Q: How does a minibinder grip a greasy helix and loop bordered by lysines? It has to cover hydrophobic side chains while accommodating the charges beside them. The target is a DUF1569 domain-containing protein from Cyclobacteriaceae.

Target: MQPSVLDSAVVSGLLDRLETLSGDEKPLWGRMSVTEMLHHCNLANQRVLSWDKPVLPASLKQKITKFVVLKLIPVFPKDVKTAPQFDTKGKINREAFDREKKLFASCLHEFYRPGASFNAPHPFFGPLDTVEWGHVVWLHVDHHLRQFGV

Starting binder: EETEEEKEKRFLKRAIRKLLKNKDELAELLEEGNEEEFLDVLKRLLKKFFKRYVINAKVLEKFIEVLEIILELLKKNITEEEVEEKFDEIFED

Modelled complex:
């Protein structure tokens, strides 16, 4: 069974990990500060939670990428480039750490609410349904928490 | 002494050979429109390659390009000779 943010116990585990972060933590890889990472995740998660537009069909490359990343490889690579709309380097100050941390938790609580439904497009995978988004959000959040040693 | 890039190229060549050995089955599944079974067979053929190998983002991107090339072959849009040519192009830069 794959972890999913549609499961409140999974979200609780992620939030326990979040609580160990300080605003001065250094990443194990990449160049984002911890506050920039939280802001990055918040932008991505809010987009999923708020998307209300039609989605285009997946391109062939998106279909192949989705299969490889979600079904074939066991571990997501550490050095994958962020889509430009979610690149937060230099766009948020350390003083926002507590606000971004609170928002991060608030966003995660929204994913398992009764009746939650998501159809936002993923930049690399194309359209995903609600079940797929539940796992993909977990993968993304887990990846960045590990980036900071938690 | 083999470089990391040479190891990666050999890994990708092994994946291509495995897919080519099974091209008739894969092509038939695509022609029938049976996407779910096509992906299941593809996973079965390839999952052992990743059991002990953790790919980086560069290799992941090249692997996706390899799969795109193989798909064009299976759809009869290119020939087996063109597969080799396109594969070499992935590494020329």
């Amino acid at each position: 069974m794959q972890p999913s943010v549609l499961d409140s116990a999974v979200v609780s585990g992620l939030l326990d990990r979040l609580e160990t972060l300080s605003g001065d933590e250094k990443p194990l890889w990449g160049r984002m500060s911890v506050t920039e990472m939280l802001h990055h995740c918040n932008l991505a998660n809010q987009r999923v939670l708020s998307w209300d537009k039609p989605v285009l069909p997946a391109s062939l490359k998106q279909k192949i990428t989705k299969f490889v990343v979600l079904k074939l490889i066991p571990v997501f690579p550490k050095d994958v480039k962020t889509a430009p709309q979610f690149d937060t380097k230099g766009k948020i100050n350390r003083e926002a750490f507590d606000r971004e941390k609170k928002l991060f938790a608030s966003c995660l609580h929204e994913f398992y609410r009764p009746g939650a439904s998501f159809n936002a497009p993923h930049p690399f995978f194309g359209p995903l349904d609600t079940v797929e988004w539940g796992h993909v959000v977990w993968l993304h959040v887990d990846h960045h928490l590990r980036q900071f040693g938690v | 002494e083999e470089t990391e890039e040479e190891k990666e190229k050999r890994f990708l060549k092994r994946a291509i050979r495995k897919l080519l050995k099974n091209k008739d089955e894969l092509a038939e599944l695509l022609e029938e429109g049976n996407e779910e079974e096509f992906l299941d067979v593809l996973k079965r053929l390839l999952k052992k390659f990743f059991k002990r190998y953790v790919i980086n983002a560069k290799v992941l991107e090249k692997f996706i390009e390899v799969l795109e090339i193989i798909l064009e072959l299976l759809k009869k849009n290119i020939t087996e000779e063109e597969v080799e040519e396109k594969f070499d192009e992935i590494f020329e830069d």

A: Every structure here is a computed model, and every outcome a prediction from it rather than a measurement. The binder approaches the site with its second and third helices.

Q: Binder F50, in helix 2, touches target L72, I73 and P74, while A57, in helix 3, meets target V80. What does F50D+A57L do?

A: It ranks far worse than the start, which remains the incumbent. No reliable complex emerges. Burying aspartate among hydrophobic residues is probably costly, though leucine may also crowd the target loop.

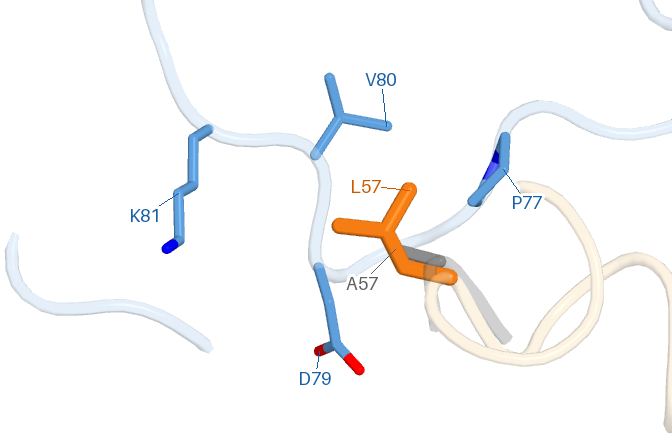
A57L is shown near target P77, D79, V80 and K81, with the old side chain gray, the new orange and the target blue. In every panel, a dashed line is a polar contact in that particular model; the description keeps to bonds found in a majority of the models.

Q: Binder K43 lies against target F67, and binder L71 against target I64. What about K43Y+L71F?

A: Predicted binding is stronger, and both swaps enter the incumbent. Y43 spans target F67, K71 and L72, while F71 reaches target L60. The rings plausibly cover more surface, but their contributions cannot be separated.

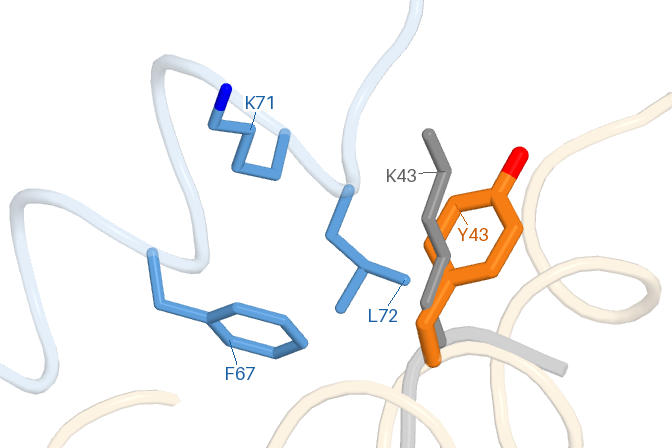
K43Y appears with target F67, K71 and L72.

Q: In helix 3, F63 touches target V68 and L72, I64 target K61 and T65, and E68 target K61 and I64. And F63L+I64K+E68R?

A: The calculation strongly disfavors it. The binder sits differently, and none of the three keeps a stable contact. New positive charges may repel target K61.

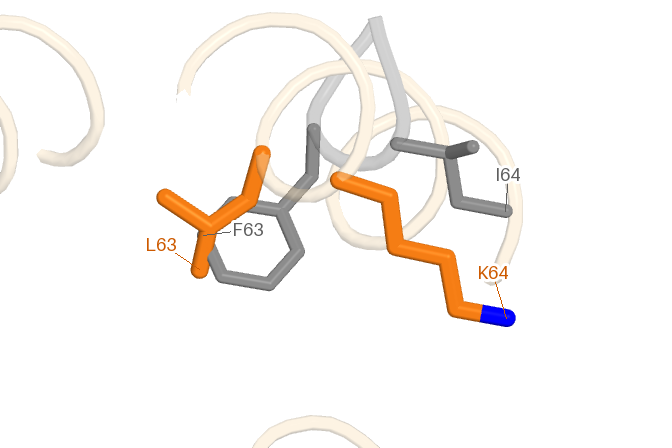
I64K and F63L are shown with the old binder overlaid on the new pose.

Q: Binder F50 meets target L72 and I73, loop residue I55 target I73, and F71 target L60. How does F50L+I55Q+F71M fare?

A: Much worse in rank. Q55 hydrogen-bonds to the backbone of target V75 and M71 adds target I64, but L50 retains only target L72. Binder Y43, L46 and A57 also lose contacts, which may outweigh the gains.

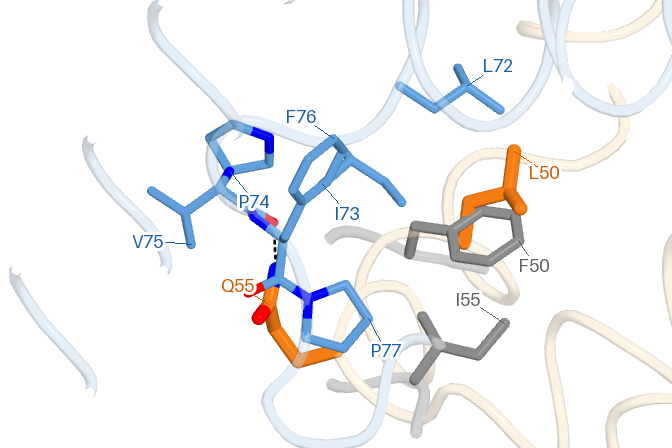
I55Q and F50L appear beside target L72 through P77.

Q: What of L46I+F50Y+I55L, whose original residues together cover target L72 and I73?

A: This candidate is a far poorer predicted binder. I46 and Y50 keep their partners, and I46 adds target F67, while L55 leaves target I73 and grazes target P77. That loss, or burying tyrosine's hydroxyl, could be responsible.

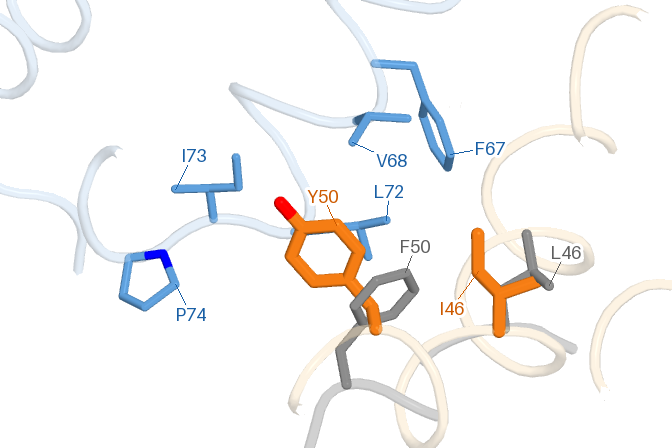
F50Y and L46I appear with target F67, V68, L72, I73 and P74.

Q: Binder L42 rests on target F67, K47 brushes target L72, and A57 meets target D79 and V80. What follows from L42F+K47I+A57K?

A: Predicted binding is much weaker. The binder shifts, putting F42 on target I64 and I47 on target F67, while K57 has no lasting partner. Added bulk may push the helices out of register.

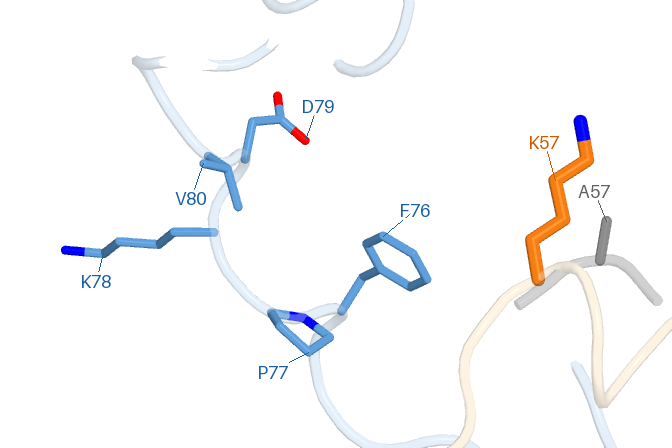
A57K is drawn with target F76 through V80.

Q: And L39N+L46W, where the leucines touch target F67 and L72 respectively?

A: It ranks worse. Both partners remain, so the contacts don't explain it, although polar asparagine probably suits a phenyl ring less well.

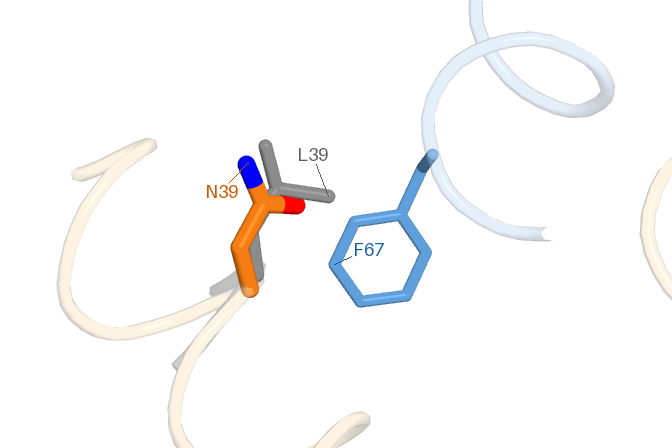
L39N is shown beside target F67.

Q: Binder L42 contacts target F67, and K75 skims target L60. How about L42Y+K75G?

A: It is heavily disfavored by the calculation. Neither new residue holds on to the target. Tyrosine may fit poorly in leucine's space, and glycine may loosen helix 3.

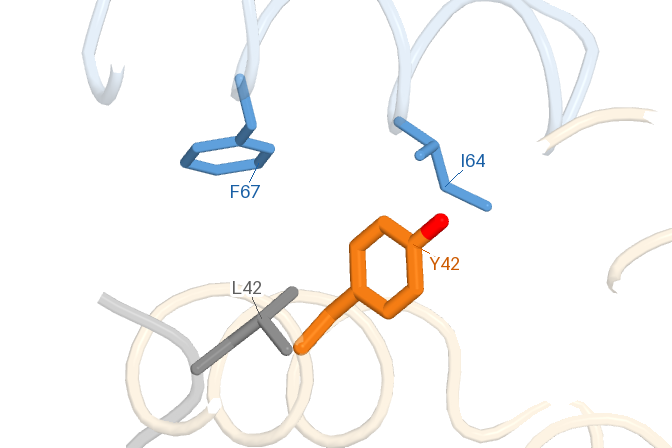
L42Y appears with target I64 and F67.

Q: Binder K47 and N56 graze target L72 and P77 respectively, and L67 meets target I64. What does K47M+N56S+L67N give?

A: A far poorer predicted binder, with no dependable placement. Asparagine in the hydrophobic face of helix 3 is a plausible cause, though it isn't isolated.

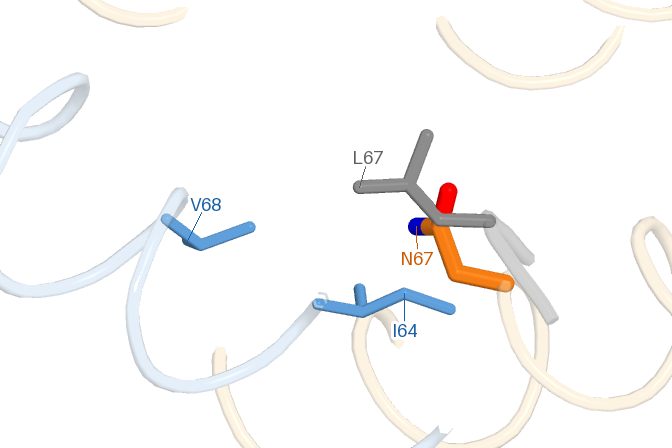
L67N is drawn near target I64 and V68.

Q: Binder L46 and F50 share target L72, and binder L60 touches target V69 and P77. What about L46G+F50W+L60Y?

A: It ranks far worse, and the model cannot place it with confidence. Glycine removes a side chain while the larger rings need room, likely spoiling the fit.

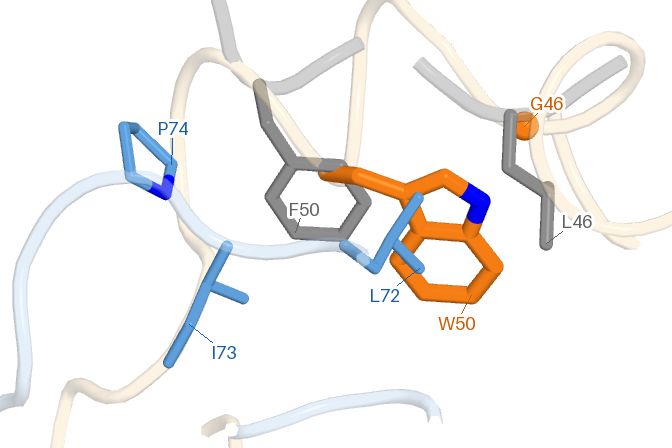
F50W and L46G are overlaid on the earlier design's pose, beside target L72, I73 and P74.

Q: F50V+A57G+F63L shrinks residues touching target L72 and I73, D79 and V80, and V68 and L72, respectively. The result?

A: Predicted binding is about unchanged, so the incumbent stays. V50 keeps target L72, G57 and L63 make only glancing contact, and binder L60 gains target V68. Smaller residues seem tolerable in this combination.

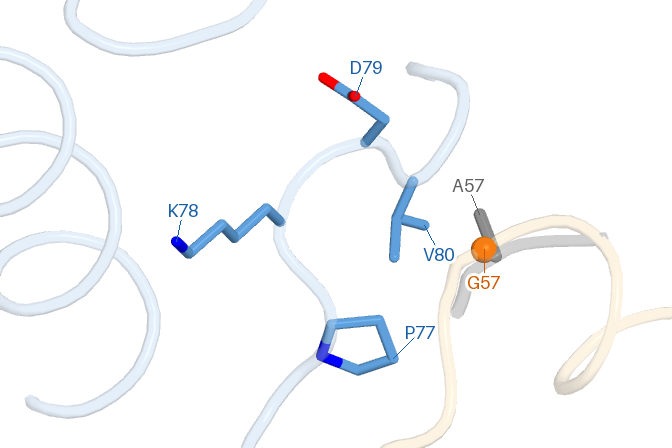
A57G appears with target P77 through V80.

Q: Along helix 3, L60 meets target V69 and P77, F63 target V68 and L72, and L67 target I64. And L60M+F63L+L67I?

A: The calculation favors it, and all three swaps join the incumbent. M60 and I67 keep those partners, while L63 touches only lightly. Binder A57 gains target P77, binder I64 gains target V68, and E35 forms a salt bridge with target K63. Flexible methionine and a smaller neighbor may let the helix settle.

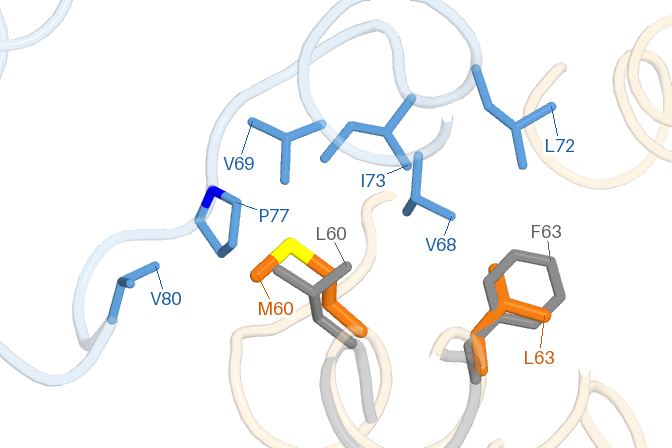
L60M and F63L appear with target V68, V69, L72, I73, P77 and V80.

Q: Binder E35 now pairs with target K63, I55 touches target I73, and A57 target P77, D79 and V80. How does E35D+I55F+A57G compare?

A: Predicted binding is weaker. D35 and F55 keep their partners, and G57 makes a backbone hydrogen bond to target D79. However, binder F50 loses target I73 and P74, perhaps displaced by the new ring.

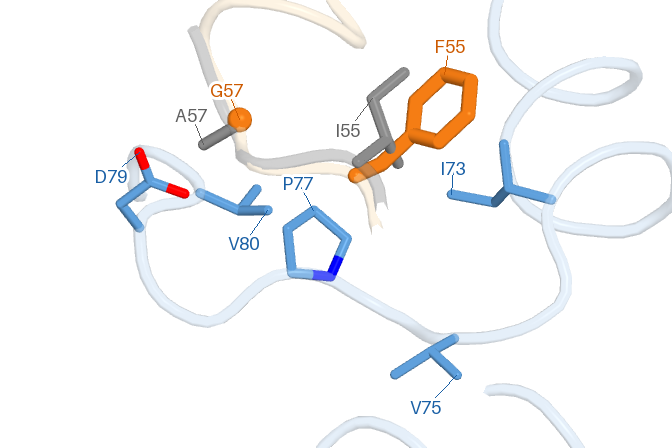
A57G and I55F appear with target I73, V75, P77, D79 and V80.

Q: Binder Y43 spans target F67, K71 and L72, K47 brushes target L72, and I67 meets target I64. What about Y43I+K47Y+I67M?

A: This candidate ranks worse. M67 adds target F67, but Y47 stays peripheral and I43 keeps only target F67. Salt bridges from binder E35 and D40 to target K63 and K71 disappear. Losing these and tyrosine's reach probably matters.

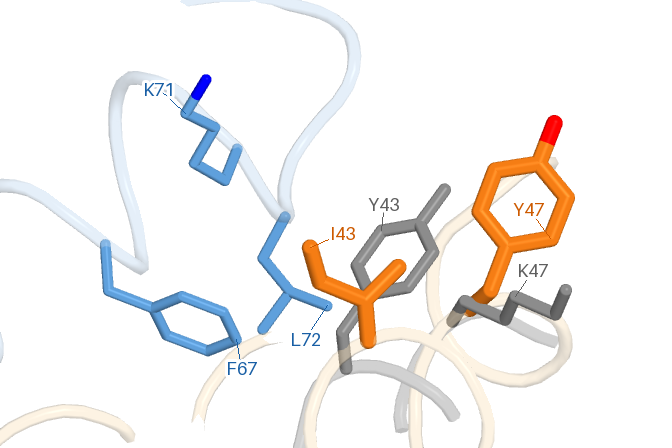
Y43I and K47Y are drawn with target F67, K71 and L72.

Q: And E35D+I55F+N56T, where the old residues meet target K63, I73 and, faintly, P77?

A: It is a poorer predicted binder. F55 and T56 keep their partners, but the shorter D35 loses its own. Binder F50 again leaves target I73 and P74, adding to the suspicion that F55 crowds it.

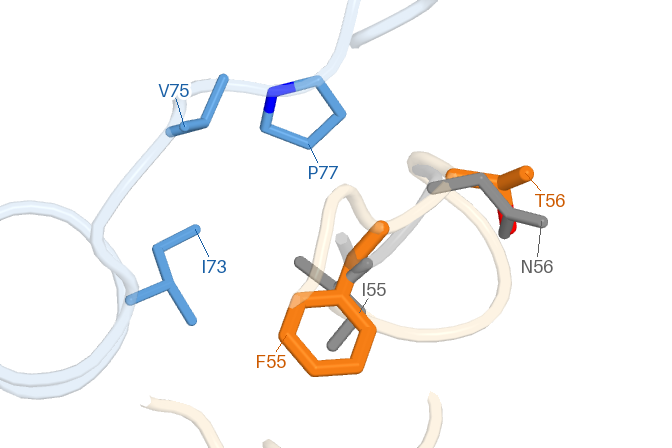
I55F and N56T appear with target I73, V75 and P77.

Q: Binder F50 covers target L72, I73 and P74, and binder I64 touches target I64, T65 and V68. What does F50Y+I64L do?

A: Predicted binding is far weaker. Y50 loses target P74 and L64 loses target I64. Despite gains elsewhere, binder D40, I55 and A57 also shed contacts, suggesting sensitivity to an added hydroxyl or altered branching.

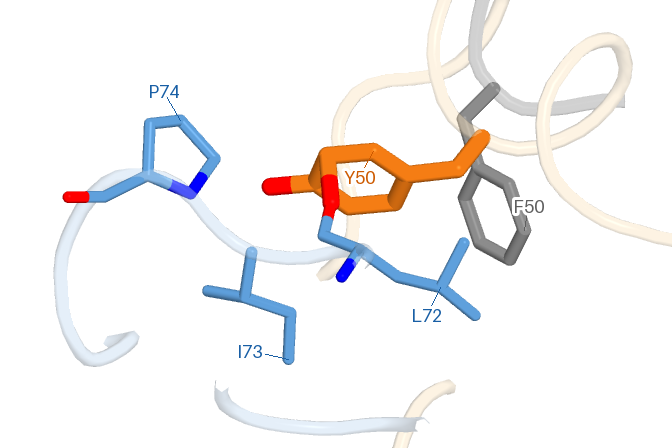
F50Y is shown beside target L72, I73 and P74.

Q: With F50 on that same patch, A57 on target P77, D79 and V80, and M60 on target V69 and P77, how does F50Y+A57H+M60F fare?

A: It is strongly disfavored by the calculation. F60 adds target V68, but Y50 keeps only target L72, and H57 loses target P77. The larger side chains may hold the target loop away.

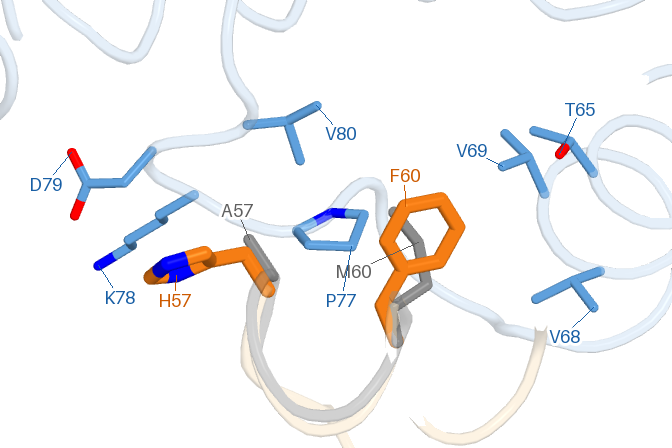
M60F and A57H appear with target T65, V68, V69 and P77 through V80.

Q: Which design ranks best overall?

A: The one carrying K43Y+L60M+F63L+L67I+L71F, a better predicted binder than the start, with a confidently modeled interface.

Its sequence: EETEEEKEKRFLKRAIRKLLKNKDELAELLEEGNEEEFLDVLYRLLKKFFKRYVINAKVMEKLIEVIEIIFELLKKNITEEEVEEKFDEIFED

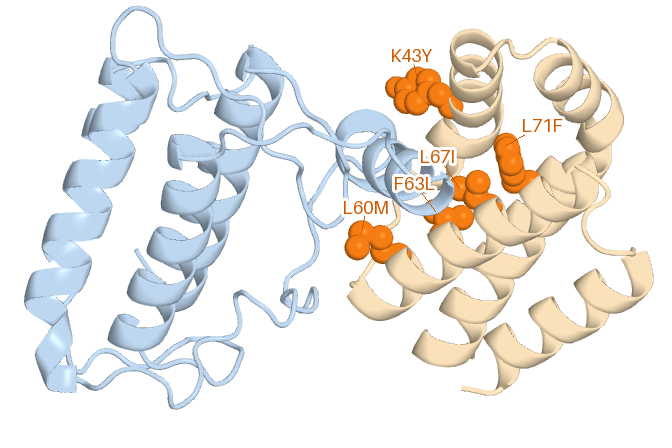
The whole complex shows the target pale blue and the binder pale orange, with side chains changed from the start as orange spheres.

Q: What does this target want from a binder?

A: The predictions favor a closely fitted hydrophobic face with acidic edges. On helix 2, that means leucines at 39, 42 and 46 and tyrosine at 43 around target F67 and L72, with E35 and D40 pairing with target lysines. Binder F50, I55 and a small residue at 57 suit the target loop. On helix 3, M60, L63, I64, I67 and aromatic F71 are favored together.

They disfavor candidates with polar residues at binder 39 or 67, positive charges near target K61, rings at 42 or 55, tyrosine at 50, or bulk at 57. Because the swaps come in groups, each of these preferences remains an inference.